# Fitting a helical minibinder to a bacterial peroxiredoxin

The site on this bacterial thioredoxin-dependent peroxiredoxin poses a problem of mixed chemistry. Phenylalanine, proline and leucine side chains lie among arginines, lysines and polar amides, so a binder has to cover nonpolar surface while leaving the polar groups with either a partner or access to water. The binder here is a 72-residue protein with three helices.

Target sequence: MSLTEDLASFSAQSSERIPPEVKAVMQQAAGELATSGIVNHSLRIGDKIPDVILPNVIGETVSIQNLLKYGSVVISFYRGGWCPYCNLELRALQQALPEIQAQGAILVAISPQTPDNSLSTVEKTKLSFEVLSDVGNYVAREFGLVFTVPENLRPIYANFGIDLPASNGDQTFELPIPATYIINTDGTITYAFVDTDYTQRLDPEKIITVLKDLK

Starting binder sequence: QRGARADLYAVYNLQALAELAEAHAEENDDGLVDDIDFQLDFFRENVDPDNEEALRLAAEVEREYAAFLARR

Computed backbone of the complex, before any changes:
């Protein structure tokens, strides 16, 4: 089964268990984000990426521009290990990693989590690709992906067991919208998936198809 | 207690993962099994022992998951 099918199944089951009054607040927030215009300002096909220099889970600095010397780079912006949709995506990316690497590409995942929490995500999902910490959402903001969780959604997050200040090391309540970018060796974006719906992710099969077409 | 709702949503996530594992049974998806094992261990270590509803639902998930593993 595909990641897209797994995400739909997970979302449908979760929706059955969420009280209607909670769903109404979540749906209103999702609608406001969808109509905010944020996607219109995100980086897209044909754009050059900014400089990306971030620490990995062992504290070493990773430069995306340096990785581009060795192949195309696939970047997945995700919200954090607290997000079950992100965990399903990361698991599917790990399963697809051999095929991504066979195309000469390098997979990188980025979140606003502290390095310690990024390490916990790597250990939980047994990831073997680079996982980077964008504390403060500095890189995500340059990609045009950052939104602020509305105040009325924050108690709902707390009731779900989500503590964004603990996860991310700041009090901003900012998150990136989920996005996948495929970047050619010259730093140009050749494919972009940007979706305000946090239950949606780019299927790894599409990543493979795009990478094959670059060759 | 603060943990009561978080415990319930942790179990709801476990239920959804267990159903995905059943859907992938023919593929023998070790990654889903590893995730469920991790989430069950984390739940057991952190659940409020007075959260009777979360414990009841978790016991149901554990029984169904054990049966799935036995058929694997």
């Amino acid at each position: 089964m595909s990641l897209t099918e797994d995400l739909a199944s997970f979302s449908a089951q979760s929706s059955e268990r969420i009280p209607p009054e909670v769903k109404a607040v979540m749906q209103q927030a999702a609608g406001e984000l969808a109509t905010s215009g944020i996607v219109n300002h995100s980086l897209r096909i044909g754009d050059k990426i900014p400089d990306v220099i971030l620490p990995n889970v062992i504290g070493e600095t990773v430069s995306i521009q340096n990785l581009l010397k060795y192949g195309s780079v696939v970047i997945s912006f995700y919200r954090g290990g607290w997000c079950p949709y992100c965990n399903l995506e990361l698991r599917a990316l790990q399963q697809a990693l051999p095929e991504i690497q066979a195309q000469g590409a390098i997979l990188v995942a980025i979140s606003p989590q502290t390095p310690d929490n990024s390490l916990s995500t790597v250990e939980k999902t047994k990831l073997s690709f680079e996982v980077l910490s964008d504390v403060g959402n500095y890189v995500a903001r340059e990609f045009g992906l950052v939104f602020t969780v509305p105040e009325n959604l924050r108690p709902i997050y707390a009731n779900f067991g989500i503590d964004l200040p603990a996860s991310n090391g700041d009090q901003t309540f900012e998150l990136p919208i989920p996005a996948t970018y495929i970047i050619n060796t010259d730093g140009t974006i050749t494919y972009a998936f940007v979706d305000t719906d946090y239950t949606q992710r780019l299927d790894p099969e599409k990543i493979i198809t795009v990478l094959k077409d670059l060759k | 207690q603060r943990g009561a709702r978080a415990d319930l949503y942790a179990v709801y996530n476990l239920q959804a993962l267990a159903e995905l594992a059943e859907a992938h049974a023919e593929e023998n998806d070790d990654g889903l099994v590893d995730d469920i094992d991790f989430q069950l261990d984390f739940f057991r270590e952190n659940v409020d022992p007075d959260n009777e509803e979360a414990l009841r639902l978790a016991a149901e998930v554990e029984r169904e998951y054990a049966a799935f593993l036995a058929r694997r």

All structures and outcomes here are computed predictions, not measurements, and real binding may differ.

At the start, the binder's first helix runs across target F10, Q13, R17 and F160, the loop before it meets target N159, and the second helix lies against target R91, K124 and K126. Each candidate carries one mutation and is compared with the current lead, initially the starting design.

## G31→E

Binder G31, in the second helix, only grazes target R91. With glutamate here, the candidate is predicted to bind much more weakly, and the glycine stays.

No reliable bound arrangement emerges, so there are no new contacts to read. An acid beside an arginine looks attractive, but glycine may be letting the helix approach the target more closely than a long side chain would allow.

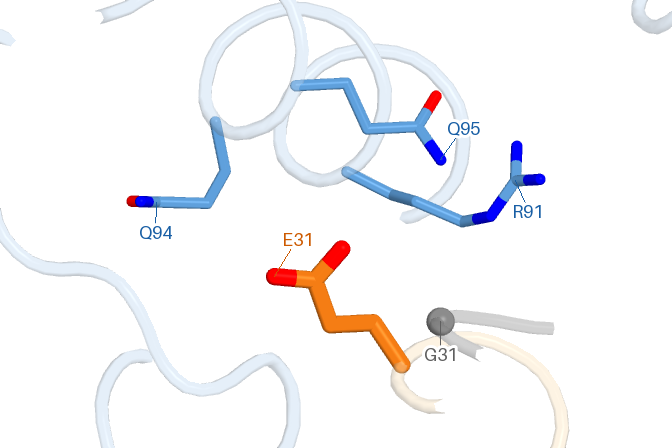
G31→E near target R91, Q94 and Q95, with the old side chain in gray, the new one in orange and target residues in blue. In every panel, a dashed line is a polar contact in that particular model; the discussion ignores those that don't recur across predictions.

## F42→R

Farther along the second helix, binder F42 makes no consistent contact with the target. Arginine is expected to help, and this candidate becomes the current lead.

R42 has no consistent partner in this complex either, and binder A23 loses its packing against target M1, so the contacts do not explain the gain. One possibility is that a charged side chain suits an exposed position better than an aromatic ring does.

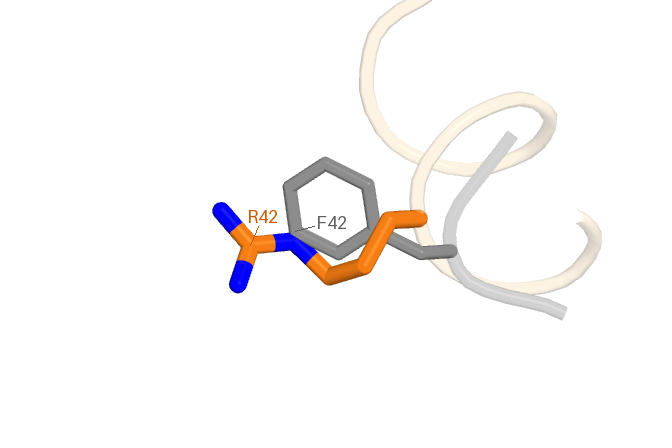
F42→R on the binder, with no target residue near enough to be drawn.

## A66→R

Binder A66 belongs to the third helix and has no lasting contact with the target. The mutation to arginine is predicted to be very harmful and is set aside.

The binder can no longer be placed on the target with confidence. The cause may be indirect: alanine fits easily between helices, and a long, charged replacement could disturb the bundle that supports the binding face.

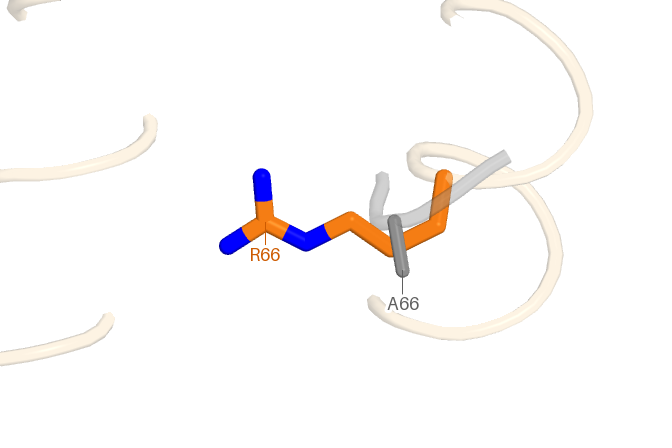
A66→R on the binder, with no target residue within drawing range.

## N13→W

In the first helix, binder N13 rests against target F10. Tryptophan at this position is expected to hurt badly, so the current lead keeps its asparagine.

The prediction settles on no convincing complex. Although an aromatic neighbour might seem to invite another ring, the bulky, rigid indole probably needs more room than this part of the interface offers.

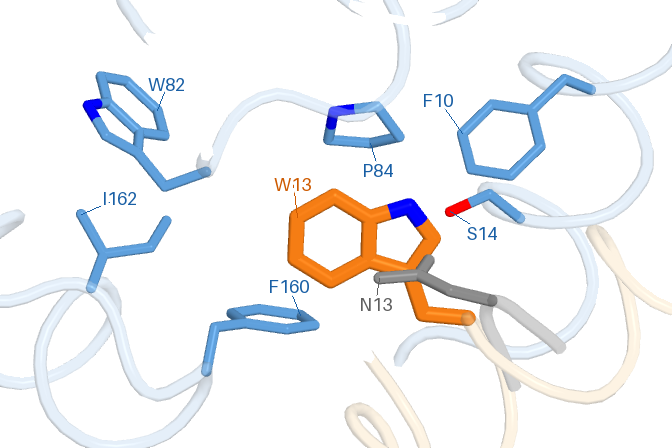
N13→W among target F10, S14, W82, P84 and F160.

## L20→Y

Binder L20, also in the first helix, sits against target D6, F10 and L88. The tyrosine candidate is predicted to bind far more weakly, and leucine is retained.

Its placement is too uncertain to assign contacts. Leucine probably fits the space by target F10 and L88 closely, whereas tyrosine brings a longer, flat side chain and a hydroxyl that is costly to bury without a partner.

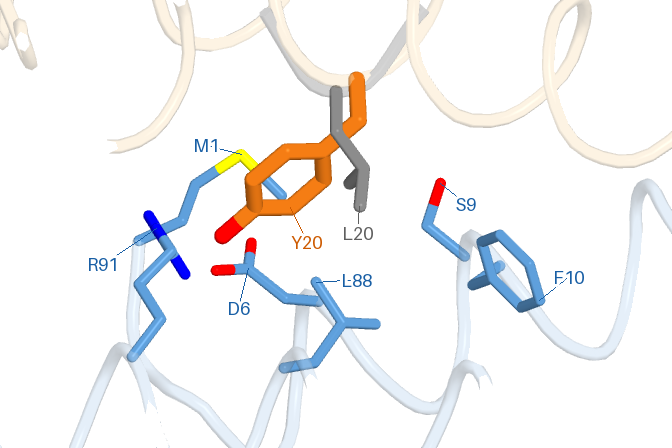
L20→Y, superimposed on the current lead's pose, with target M1, D6, S9, F10, L88 and R91.

## Y9→I

Near the beginning of the first helix, binder Y9 contacts target P19, N159 and F160. Isoleucine is predicted to be strongly harmful here and is not carried forward.

There is no trustworthy bound structure to inspect. The likely lesson is that hydrophobicity alone is insufficient, since a short, branched side chain lacks the reach and flat face that tyrosine offers to a proline and a phenylalanine.

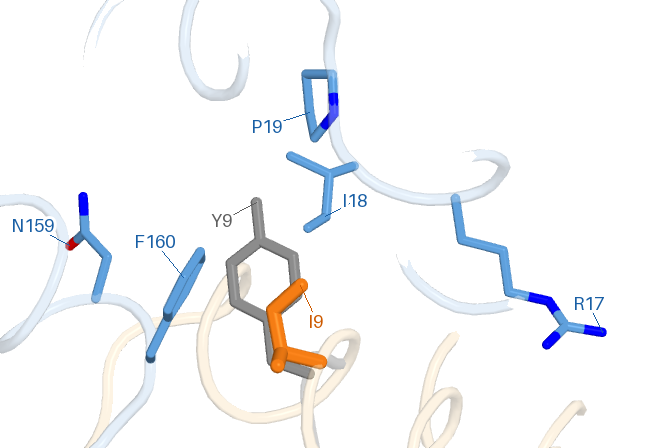
Y9→I beside target R17, I18, P19, N159 and F160.

## D35→I

Binder D35, in the second helix, makes only glancing contact with target N87. With isoleucine, the candidate is predicted to bind much more tightly, and it takes over as the current lead.

I35 nestles against target N87, L88 and R91. It probably gains by covering the leucine and the nonpolar parts of its neighbours, where a carboxylate would be costly to strip of water. The binder's N-terminal region also rearranges. Its R5 leaves target N159 to lie against P19 and form a salt bridge with E21, its A6 trades a backbone hydrogen bond to N159 for packing, and its Y9 loses contact with N159.

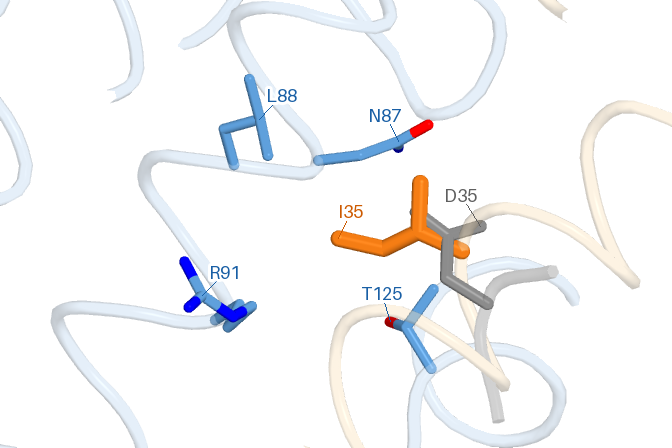
D35→I with target N87, L88, R91 and T125.

## Y12→E

Binder Y12, in the first helix, leans on target R17. Glutamate is predicted to be harmless but no improvement, so the tyrosine remains.

E12 still lies against target R17 and adds a salt bridge to it, while binder N13 loses a hydrogen bond to target S14. These changes may offset each other, and an ion pair exposed to water is often worth little.

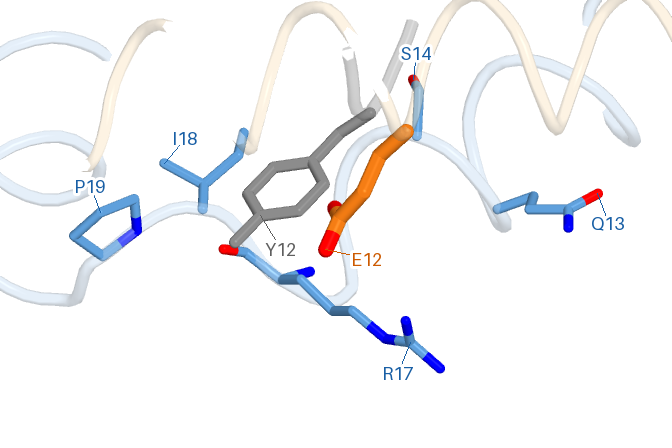
Y12→E near target Q13, S14, R17, I18 and P19.

## F38→D

From the second helix, binder F38 covers target G81, T121, K124 and T125. The aspartate candidate is predicted to bind about as tightly as the current lead, which stays in place.

Of those partners D38 keeps only K124, now with a salt bridge. Elsewhere, binder A6 returns from packing to backbone hydrogen bonding with target N159, binder L20 and A23 pick up target F10 and M1 respectively, and binder R5 releases target P19 and E21. The charge pair and these adjustments may compensate for the missing ring.

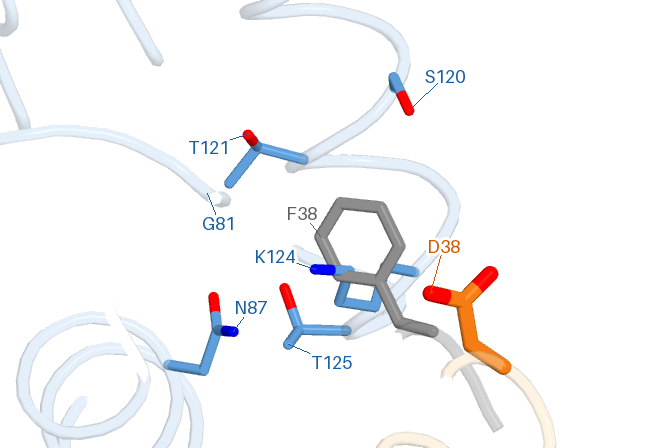
F38→D with target G81, T121, K124 and T125.

## N13→M

In the current lead, binder N13 touches target F10 and hydrogen bonds to target S14. Methionine is expected neither to help nor to hurt, and it is not adopted.

M13 lies against target F10 and P84, apparently an even trade of a hydrogen bond for nonpolar contact. Set beside the tryptophan result, this suggests that the position accepts a slender, flexible side chain but has little room for a large ring.

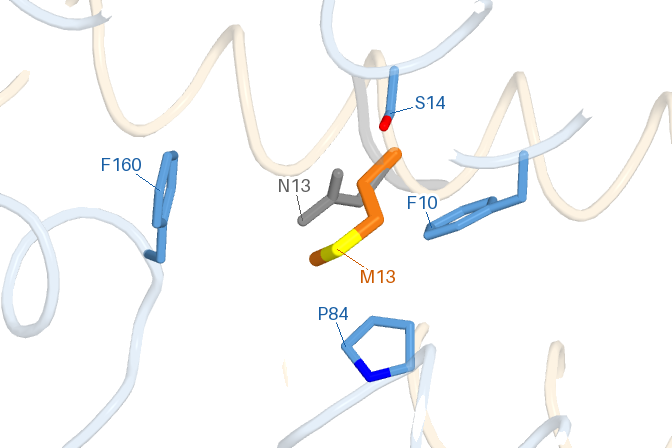
N13→M among target F10, S14, P84 and F160.

## E27→S

Binder E27, at the end of the first helix, just brushes target M1. Shortening it to serine leaves predicted binding essentially unchanged, and the current lead stands.

S27 has no persistent target contact. So marginal an interaction probably contributes little in the first place.

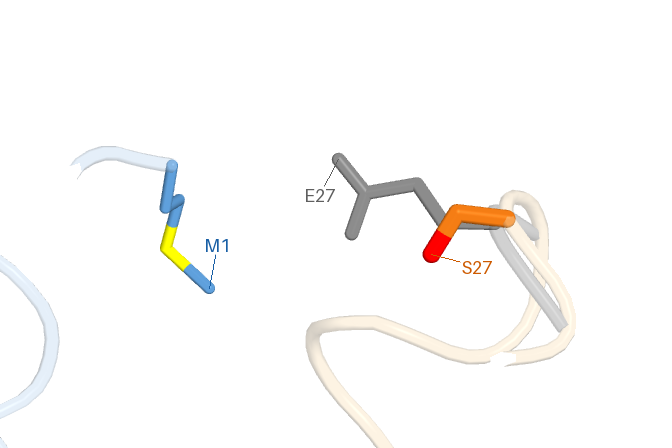
E27→S next to target M1.

## D41→Q

Binder D41, in the second helix, forms a salt bridge with target K124. The mutation to glutamine is predicted to be harmless, with no gain to carry forward.

Q41 hydrogen bonds to the same lysine, and binder Y9 gains a contact with target S14. A neutral polar partner seems to serve this lysine about as well as a charged one.

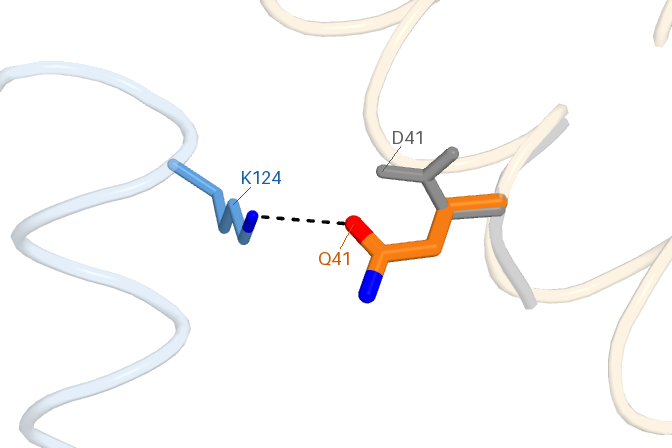
D41→Q next to target K124.

## D7→G

Binder D7 lies in the loop before the first helix and scarcely reaches target N159. Glycine is predicted to be helpful, and it joins R42 and I35 in the current lead.

G7 makes a backbone-to-backbone hydrogen bond with target N159. Binder L8 and Y9 also gain backbone hydrogen bonds to that residue, and Y9 now touches target I156. In exchange, binder R5 loses target P19 and E21, and binder A6 no longer rests on N159. Glycine's conformational freedom probably lets the chain turn its backbone toward the asparagine, though removing the charge may also contribute.

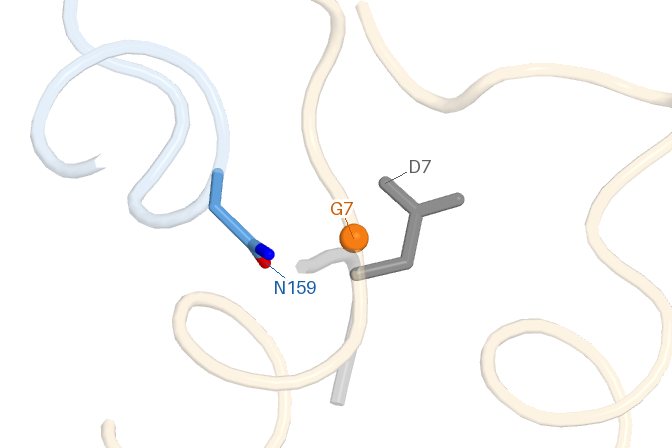
D7→G beside target N159.

## I35→F

Binder I35 fits against target N87, L88 and R91. With phenylalanine in its place, the candidate is predicted to bind more weakly, so isoleucine is kept.

F35 retains target N87 and L88 and reaches P84, but gives up R91. Binder N13 loses its own contact with target P84, and binder Q39 loses its hydrogen bond to target N87. New contacts from binder Y9 to target I18, and from binder Q15 and E19 to target R17, apparently do not compensate. Taken with the aspartate result, this suggests a spot suited to a compact hydrophobic group, where a ring crowds its neighbours.

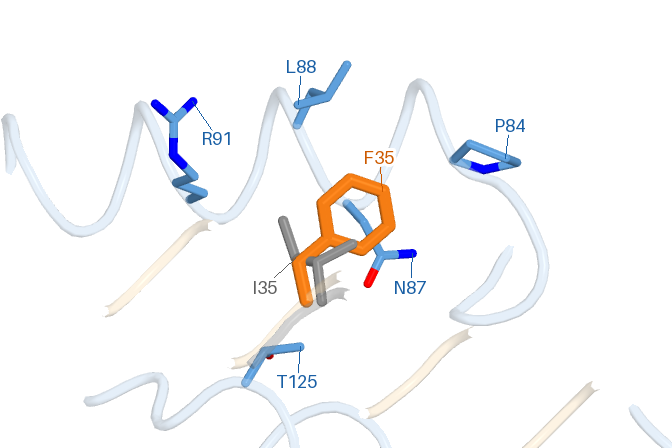
I35→F with target P84, N87, L88, R91 and T125.

## F38→Y

Binder F38 still lies across target G81, T121, K124 and T125. Tyrosine is expected to make little difference, and the phenylalanine stays.

Y38 preserves that packing and adds a hydrogen bond to target T121, which may simply replace one made with water. Phenylalanine, tyrosine and aspartate all fare alike, so the position appears permissive.

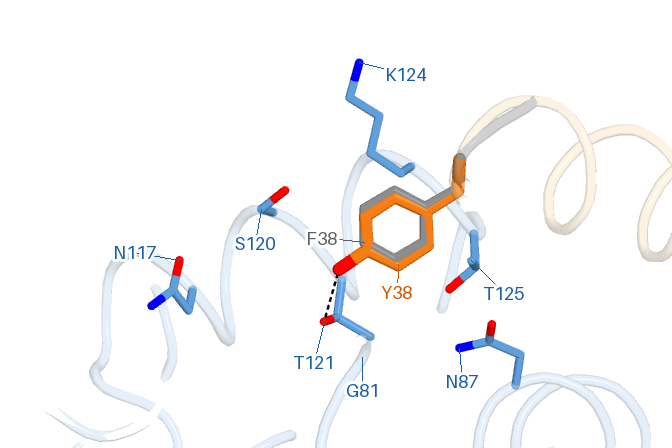
F38→Y among target G81, N87, T121, K124 and T125.

## The design with D7→G, D35→I and F42→R

The best-ranked design of the series carries these three mutations and is predicted to bind much more tightly than the start.

Final binder sequence: QRGARAGLYAVYNLQALAELAEAHAEENDDGLVDIIDFQLDRFRENVDPDNEEALRLAAEVEREYAAFLARR

Its interface is modelled with confidence. In this complex, binder R42 lies against target W82 and hydrogen bonds to the backbone of target G161. Those contacts are not evident when the arginine is first introduced, so they cannot safely be credited with its original benefit.

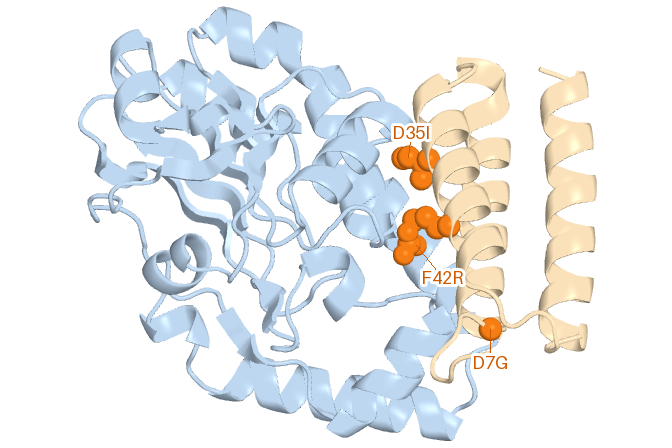
The whole final complex, with the target in pale blue, the binder in pale orange and the side chains that differ from the start as orange spheres.

## What this target wants from a binder

The predictions favor closely fitted side chains over the target's nonpolar surface. On the binder, that means an aromatic residue at position 9 against target P19, I156 and F160, a leucine at 20 beside target L88, and a compact hydrophobe such as isoleucine at 35 against target N87, L88 and R91. Binder position 13, facing target F10 and P84, does equally well with asparagine or methionine. Glycine is favored at binder position 7, where the nearby backbone can hydrogen bond to target N159, and arginine is preferred to phenylalanine at 42.

Binder positions 12, 27, 38 and 41 tolerate the alternatives tried, and a new salt bridge or hydrogen bond there brings no clear predicted gain. The predictions argue against large rings at binder positions 13, 20 and 35, an aspartate at 35, and an isoleucine in place of the ring at 9. They also favor keeping binder G31 and A66 small, since long, charged replacements are expected to hurt greatly even though the original residues make little or no contact with the target.